# Designing a minibinder against MraZ

The target is the transcriptional regulator MraZ from Roseobacteraceae.

Target sequence: MARVFRGQGRHKVDVKGRVSIPAPFRRVIEACDPDWTEGLQPNLVVHYGTASRMGYPYIECYTIAAADKFDEDIIEKDPGDPEREFLEDYFNAQSTPATVDDNGRLLLSKDIRDLIGLEGEALFVASGETFKIWKPETYESEMAPQMQSVRDRLGGANPKTLLKRRRS

Starting binder sequence: MKKKKEDLTKKEQYDVVFDKVIKLIEKKGKDMTEEDFKELAKEIKKEVDLNKVSKESVANFVFLLLQLIYGSEAYKYEKGLEVLVKYL

Here is the predicted structure of the unmutated complex.
């Protein structure tokens, strides 16, 4: 599945806010950028609305293909629909285009880093067609108890049973 | 004897949230409305210690559960999640 991210990685953030992207993530970004070819810097979308609008402790990065899919879903709603207006603010207005530079690094502005308290290290976590960037300590303190709750409530059942709760 | 909410661990706080979200999904499926998220917030507020698990962390956990169940269509509930945060 060339269009999904897998795994996670912890990488140092330099004083200017540059951070290396895990090499497998870079390949997904390249594969999902229709304008990318060897020798160019691949494009992605840094979506910070998760933090700025919802207060979630991470930002979420979309491949160009994934962002286009979300944009298509938003545009299919009627102009003036309050849900569309919310999504346009949440996703379109609270994002910025970015590239992976020649050294394999993403630049995160100070304003974006401040939204999630990012300092010396960033944790990259695959999330299907997107990946999330967390402050590592926040991820550990938030995700461990959340995942333990899900695991315990499943009672040993296959986690795929969560997918069976889709539309009735 | 049921623990008081301030005595619950972080994990147990999320157990309460999990059970309420799953019950709502089992009742409403994809027909959950903003009003349902407002009511969910009131129920969580009664039983979850928001000093141990912030309202934003709770809302993110609710979104995680929606993503696990609805996949990419979980974004359809982002306005409802905004309402959840507002009323927590």
């Amino acid at each position: 599945m060339a269009r999904v991210f897998r795994g996670q990685g912890r990488h140092k953030v330099d004083v200017k806010g540059r951070v290396s992207i895990p090499a497998p993530f870079r390949r997904v970004i390249e594969a999902c950028d229709p304008d990318w070819t060897e020798g160019l810097q691949p494009n992605l979308v840094v979506h910070y609305g998760t933090a700025s609008r919802m207060g979630y402790p991470y930002i979420e990065c979309y491949t160009i293909a994934a962002a286009d899919k979300f944009d298509e879903d938003i545009i299919e709603k009627d102009p003036g629909d309050p849900e569309r207006e919310f999504l346009e603010d949440y996703f379109n207005a609270q994002s910025t285009p970015a590239t992976v530079d020649d050294n394999g690094r993403l630049l995160l502005s100070k304003d974006i880093r401040d939204l999630i308290g990012l300092e010396g290290e960033a944790l990259f976590v695959a999330s299907g067609e997107t990946f999330k960037i967390w402050k590592p300590e926040t991820y550990e303190s938030e995700m461990a108890p959340q995942m333990q709750s899900v695991r315990d409530r499943l009672g040993g059942a296959n986690p795929k049973t969560l997918l069976k709760r889709r539309r009735s | 004897m049921k623990k008081k909410k301030e005595d619950l661990t972080k994990k147990e706080q999320y157990d309460v949230v999990f059970d309420k979200v799953i019950k709502l999904i089992e009742k409403k499926g994809k027909d959950m409305t903003e009003e349902d998220f407002k009511e969910l917030a009131k129920e969580i507020k009664k039983e979850v210690d928001l000093n141990k698990v912030s309202k934003e962390s709770v809302a993110n956990f609710v979104f995680l559960l929606l993503q696990l169940i609805y996949g990419s269509e979980a974004y359809k509930y982002e306005k409802g999640l905004e309402v959840l945060v507002k009323y927590l």

All structures and binding effects described here are computed, and none has been measured.

## The two ends of the binder

The first mutant carries K11->L in binder helix 1 and is predicted to impair binding. K11 lies against target Q148, S149 and D152 and forms a salt bridge with D152. Leucine still reaches Q148 and S149 but loses D152, which suggests that the charged tip of the lysine is useful. The starting design remains the incumbent, the best design so far, on which each new mutant is built.

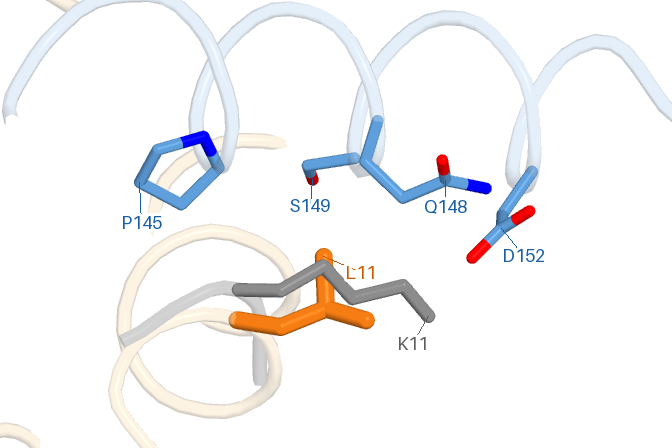
Binder K11->L, with the old side chain in gray, the new one in orange, and target P145, Q148, S149 and D152 in blue. Only one of the repeated predictions is pictured each time, with dashes for its possible hydrogen bonds; a bond that most other predictions lack is treated as absent in the text.

Together, D49->N in a loop and V85->I in helix 4 are favored by the calculation. Binder position 49 has no stable contact with the target either way. V85 only grazes target M54, whereas isoleucine, one carbon larger, rests against it. Elsewhere, binder K10 and E82 gain salt bridges to target E142 and R53, respectively, and binder E78 gains a hydrogen bond to target Y56, while binder I22 leaves target R165. Better hydrophobic packing is a plausible cause, although neither mutation is tested alone. Both are carried forward.

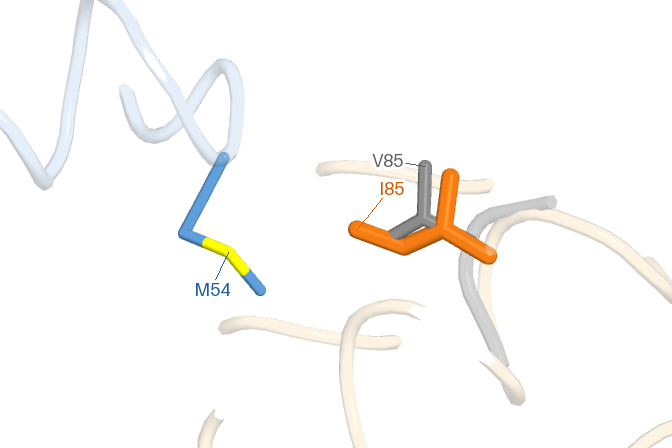
Binder V85->I beside target M54.

## Where helices 1 and 3 meet the target

Combining F18->A and K28->T in helix 1 is predicted to diminish binding greatly. In the incumbent, F18 sits against target V150 and R153, and K28 has a backbone hydrogen bond with target R166. The mutant cannot be placed reliably on the target, so its contacts are unknown. Removing the aromatic ring is the likelier cause, and neither mutation is kept.

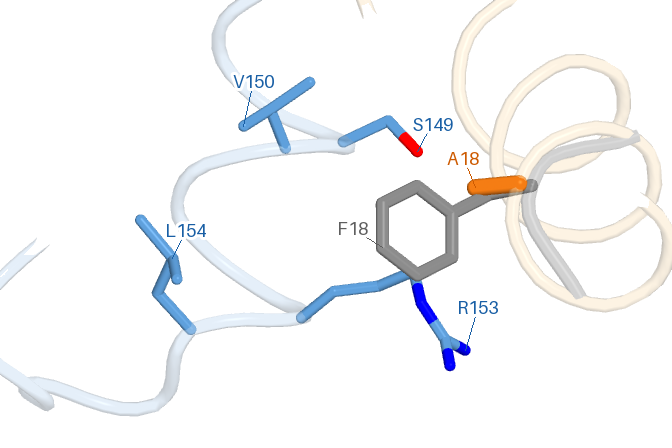
Binder F18->A near target S149, V150, R153 and L154.

On its own, F61->Q in helix 3 is computed to be highly unfavorable. Binder F61 covers target Q146 and V150, and with glutamine there is no dependable model of the complex. A polar amide is probably a poor substitute for a phenyl ring beside a valine. F61 stays.

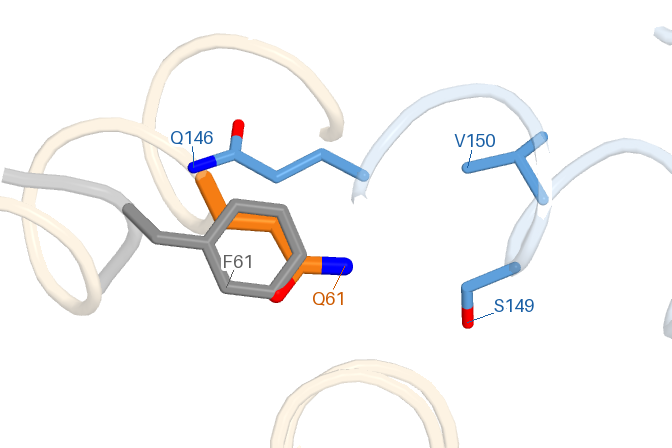
Binder F61->Q near target Q146, S149 and V150.

The calculation strongly disfavors a mutant with K11->R, I25->L, F63->W and L64->R. Beforehand, binder K11 has its salt bridge to target D152, while the others make only glancing contacts: I25 with target R166, F63 with target Y56 and Y58, and L64 with target M143, Q146 and M147. No trustworthy bound arrangement emerges afterward. Putting a charge beside the methionines may be costly, but the effects cannot be separated, and the set is dropped.

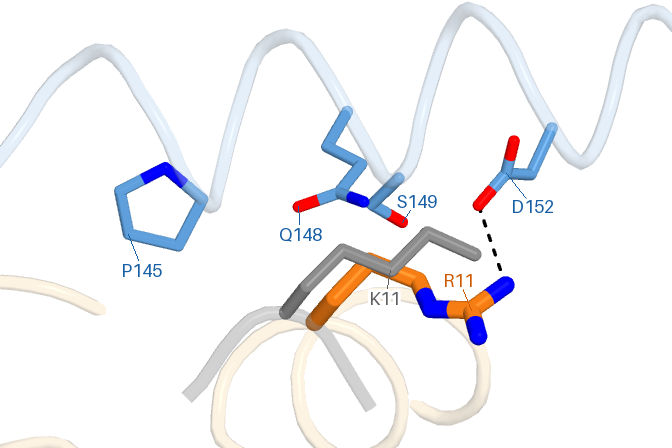
Binder K11->R near target P145, Q148, S149 and D152.

E56->A with F61->Y, both in helix 3, is predicted to impair binding severely. Binder E56 rests on target G55, whereas alanine only brushes target G55 and Y56. The new tyrosine keeps the ring contacts with target Q146 and V150 and adds a hydrogen bond to S149. Binder S57 gains a backbone hydrogen bond with target Q146, but binder F18 comes off V150. The hydroxyl may disturb neighboring packing, though E56->A could also be responsible. Added hydrogen bonds do not guarantee a better design, and the incumbent stands.

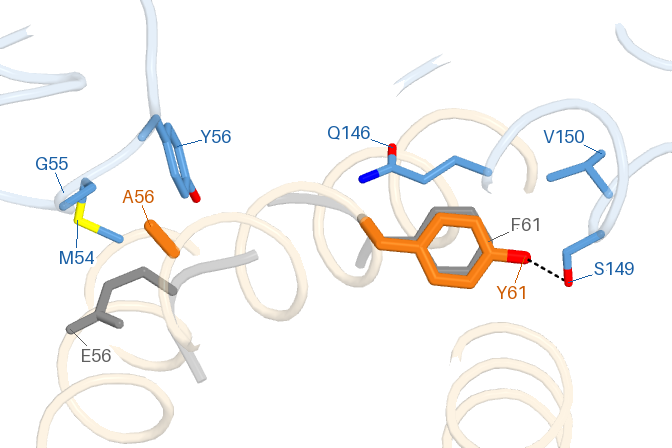
Binder F61->Y and E56->A with target M54, G55, Y56, Q146, S149 and V150.

The helix 1 mutations D15->H, F18->S, E26->D and K28->H are heavily disfavored by the calculation. In the incumbent, D15 hydrogen-bonds to target S149 and leans on R153, F18 covers target V150 and R153, E26 pairs with target R165, and K28 has its backbone bond with target R166. The mutant finds no reliable placement and is discarded. Loss of the F18 ring is again a suspect, though polar contacts are at stake too.

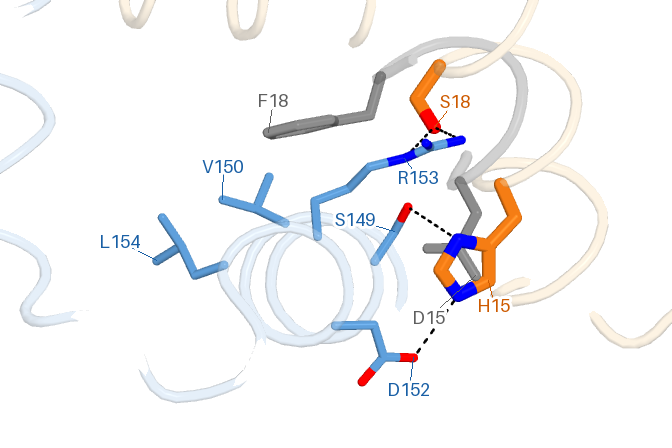
Binder D15->H and F18->S near target S149, V150, D152, R153 and L154.

## Around target M54 and Y56

A59->L in helix 3 is computed to be very unfavorable. Binder A59 just reaches target Y56, while leucine presses against both M54 and Y56, and binder S57 and N60 also gain contacts. Helix 4, however, loses the packing of Y75 on target D73, the hydrogen bond from E78 to target Y90, and the salt bridge from E82 to target R53. The extra bulk appears to shift the binder at that helix's expense, so alanine is retained.

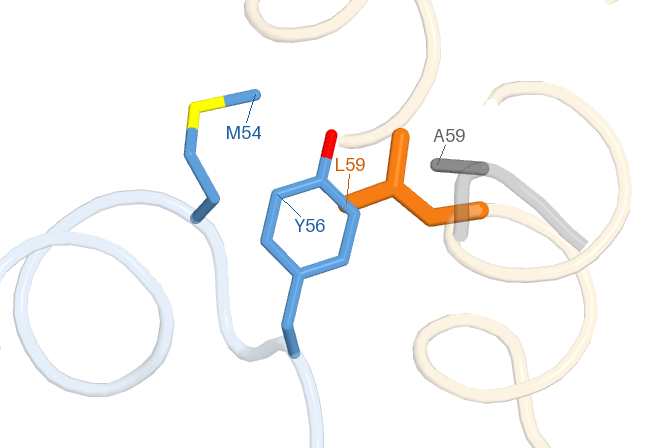
Binder A59->L beside target M54 and Y56.

L81->I in helix 4 is predicted to improve binding. Binder L81 only skims target M54 and Y56, but isoleucine settles against M54, and binder N60 gains contact with target P57. Leucine and isoleucine are the same size, so the benefit probably comes from shape, with branching nearer the backbone suiting this spot. This mutant becomes the incumbent.

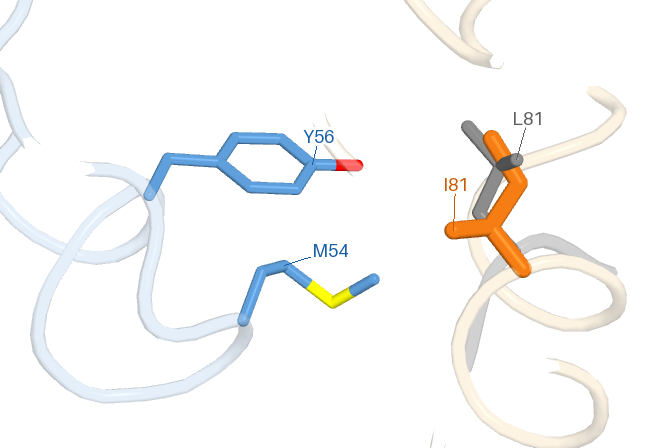
Binder L81->I beside target M54 and Y56.

## Target residues 142 to 154 and the surrounding surface

Y14->F with D15->N in helix 1 leaves predicted binding about the same. Phenylalanine gives up the tyrosine's hydrogen bonds to target E142 and Q146, but still lies on P145 and Q146 and has a backbone hydrogen bond with S149. Asparagine preserves the aspartate's contacts with target S149 and R153. Binder K10 and K11 lose some contacts, while binder E78 gains one with target M54. Neither the hydroxyl nor the negative charge seems essential in this pairing, but the incumbent is unchanged.

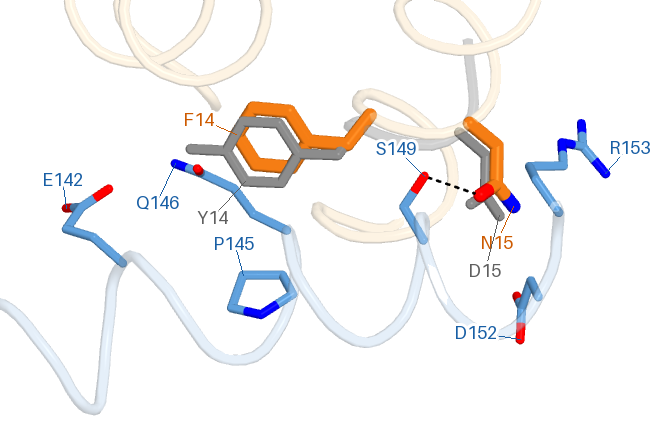
Binder Y14->F and D15->N with target E142, P145, Q146, S149, D152 and R153.

A mutant bearing D19->N, K28->M, E56->I and L64->V is predicted to diminish binding sharply. In the incumbent, D19 forms a salt bridge with target R153, K28 now has no persistent contact, E56 rests on target G55, and L64 grazes target M143, Q146 and M147. The mutant's position is too uncertain to read contacts from. Neutralizing D19 or shortening L64 could each contribute, and none of the mutations is kept.

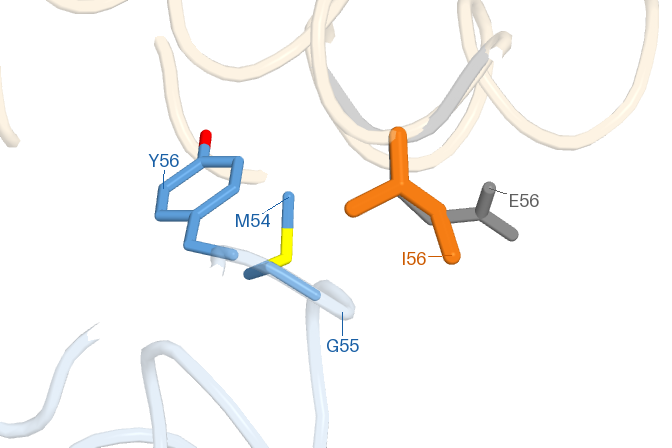
Binder E56->I, laid onto the incumbent's pose, near target M54, G55 and Y56.

K27->R in helix 1 plus L68->V in helix 3 is strongly disfavored by the calculation. Binder position 27 loses only a faint contact with target R167. Binder L68 lies against target V150 and P159, whereas the shorter valine meets L162 instead. Farther away, binder K10 loses its bonds to target S141 and E142, and binder Y75 its hydrogen bond to target D73. Leucine's reach toward V150 may help seat the binder, and the pair is set aside.

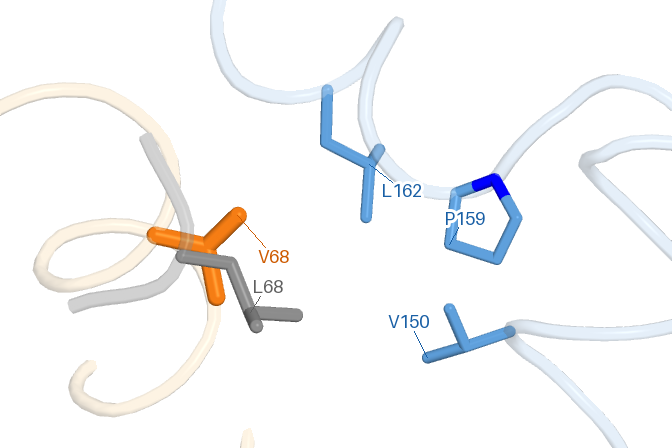
Binder L68->V near target V150, P159 and L162.

Taken together, K28->L, F61->I, Q67->V and E82->H are computed to be highly unfavorable. Before the change, binder K28 has no lasting contact and Q67 only brushes target K132. Binder F61, however, covers target Q146 and V150, and binder E82 pairs with target R53 while touching M54 and F86. The mutant yields no credible complex and is dropped. This fits a need for phenylalanine at position 61, although giving up the glutamate may also count.

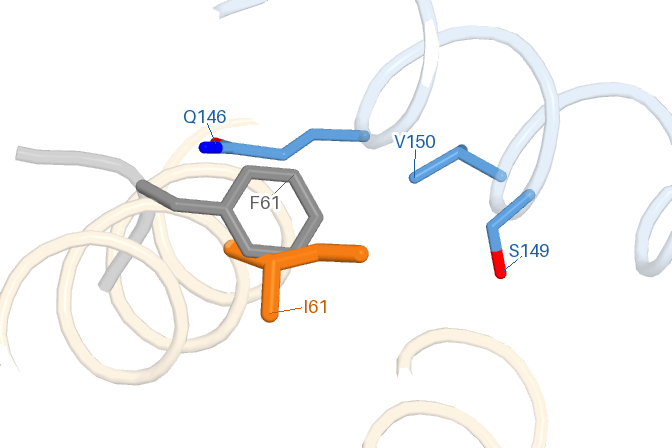
Binder F61->I near target Q146, S149 and V150.

The combination of F18->W, E26->D, L65->V and I69->N is predicted to impair binding greatly. Tryptophan touches target V150, R153 and L154, just as F18 does, and the salt bridge from binder position 26 moves from target R165 to R167. In helix 3, position 65 loses a slight contact with target V150, and position 69 leaves target L162 and L163 for R167. Binder K11, Y14 and L68 also lose contacts. Making position 69 polar or crowding position 18 could explain the result. The incumbent holds.

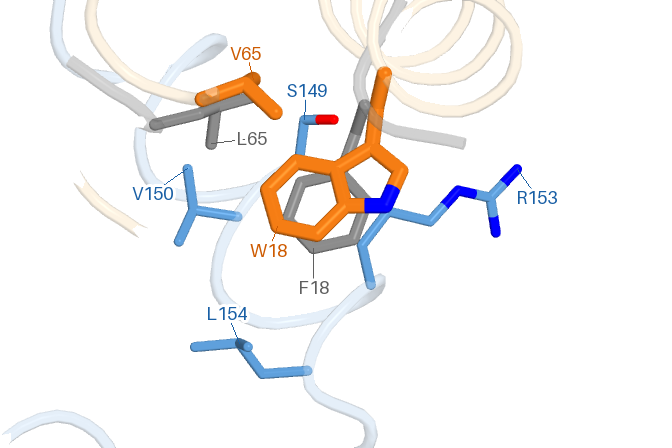
Binder F18->W and L65->V near target S149, V150, R153 and L154.

The calculation heavily disfavors D15->K, F63->D, L68->N and E78->F as a group. In the incumbent, D15 hydrogen-bonds to target S149 beside R153, F63 meets target Y56, and L68 meets target V150 and P159. Binder E78 hydrogen-bonds to target Y56 and Y90 and touches F86. No reliable complex is obtained, so explanations are tentative: lysine brings a positive charge near an arginine, hydrophobic side chains turn polar, and a phenyl ring cannot replace glutamate's hydrogen bonds. Nothing is carried forward.

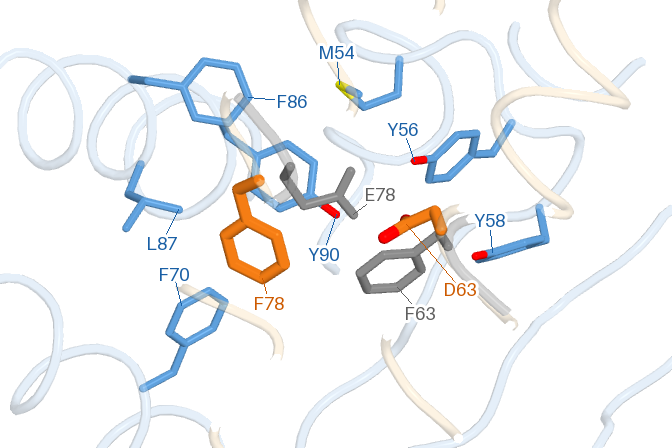
Binder E78->F and F63->D, laid onto the incumbent's pose, with target residues including Y56, Y58, F86 and Y90.

L8->K, K10->I, M32->K and L64->F are jointly predicted to boost binding. Binder loop positions 8 and 32 have no stable target contact before or after. I10 stays against target P145 but gives up the lysine's hydrogen bond to the S141 backbone and its salt bridge with E142. Binder K11 leaves target P145, and binder E82 loses its bridge to target R53. In helix 3, F64 lies firmly against target M143 and M147, which leucine only grazed. Aromatic rings pack well with methionine, so this may outweigh the losses, although no mutant isolates it. All four mutations enter the incumbent.

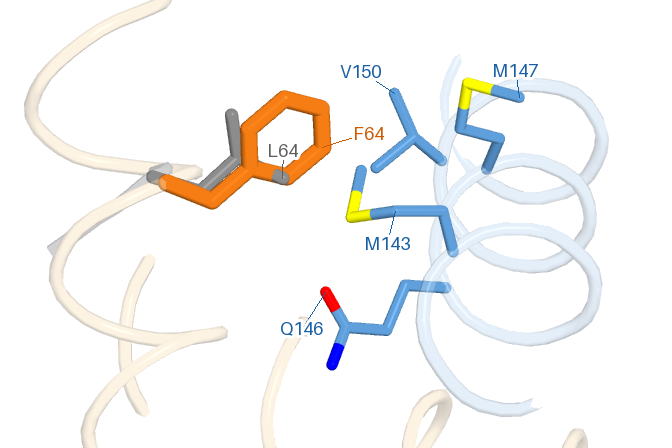
Binder L64->F near target M143, Q146, M147 and V150.

F18->M alone, in helix 1, is computed to be very unfavorable. Methionine keeps target V150 and R153 and picks up S149, but no longer reaches L154. Binder I22 gains packing on target R153 as binder D15 loses it, and binder E78 and K79 come away from target F86 and P82, respectively. With the mutants containing alanine, serine and tryptophan here, this suggests a site suited to the size and flat shape of phenylalanine. F18 stays.

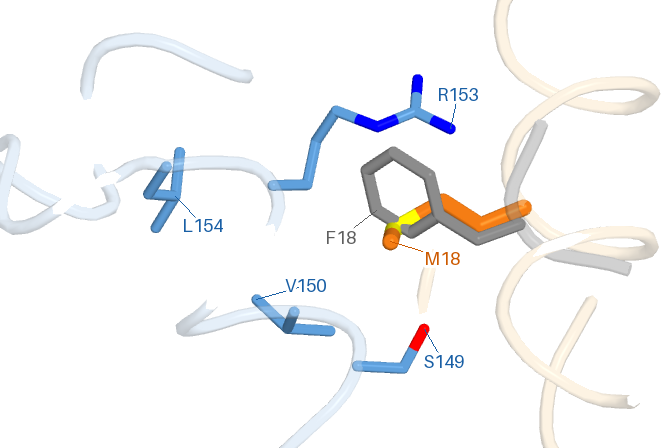
Binder F18->M near target S149, V150, R153 and L154.

## The whole interface

The best design carries L8->K, K10->I, M32->K, D49->N, L64->F, L81->I and V85->I. It is predicted to bind far better than the starting design, and its interface is modelled with confidence.

Final binder sequence: MKKKKEDKTIKEQYDVVFDKVIKLIEKKGKDKTEEDFKELAKEIKKEVNLNKVSKESVANFVFFLLQLIYGSEAYKYEKGIEVLIKYL

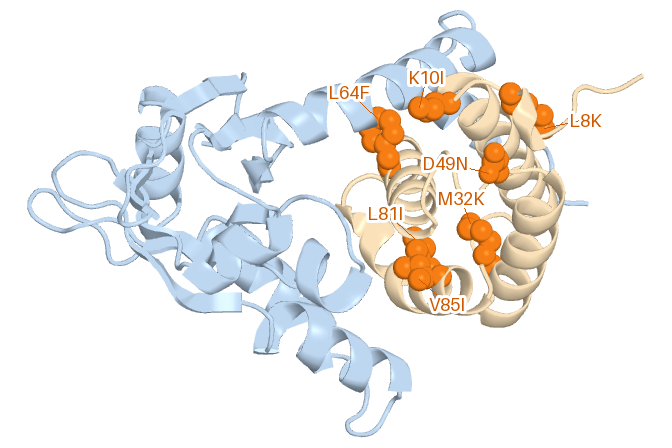
The final complex, with the target in pale blue, the binder in pale orange, and side chains that differ from the start as orange spheres.

The predictions favor a binder that covers the target helix from M143 to L154 with well-fitted hydrophobic side chains. The evidence is firmest for phenylalanine at binder positions 18 and 61, both against target V150. Binder F64, against target M143 and M147, and binder L68, against target V150, are supported only by combined mutations. At target M54, the calculation favors isoleucine at binder position 81 and probably at 85.

Polar contacts surround this packing. A lysine at binder position 11 is favored opposite target D152. The best design also keeps the acidic D19 and E26 opposite target R153 and R165, and hydrogen bonds from D15 to target S149, Y75 to target D73, and E78 to target Y56 and Y90, though their separate worth is untested. The binder's Y14 hydroxyl and its charges at positions 10 and 15 appear more dispensable.

The predictions argue against replacing binder F18 or F61, even with similar residues, and against enlarging A59 to leucine. More tentatively, they disfavor shorter or polar side chains at binder positions 64, 68 and 69. A new local contact should always be weighed against what the rest of the modelled interface loses.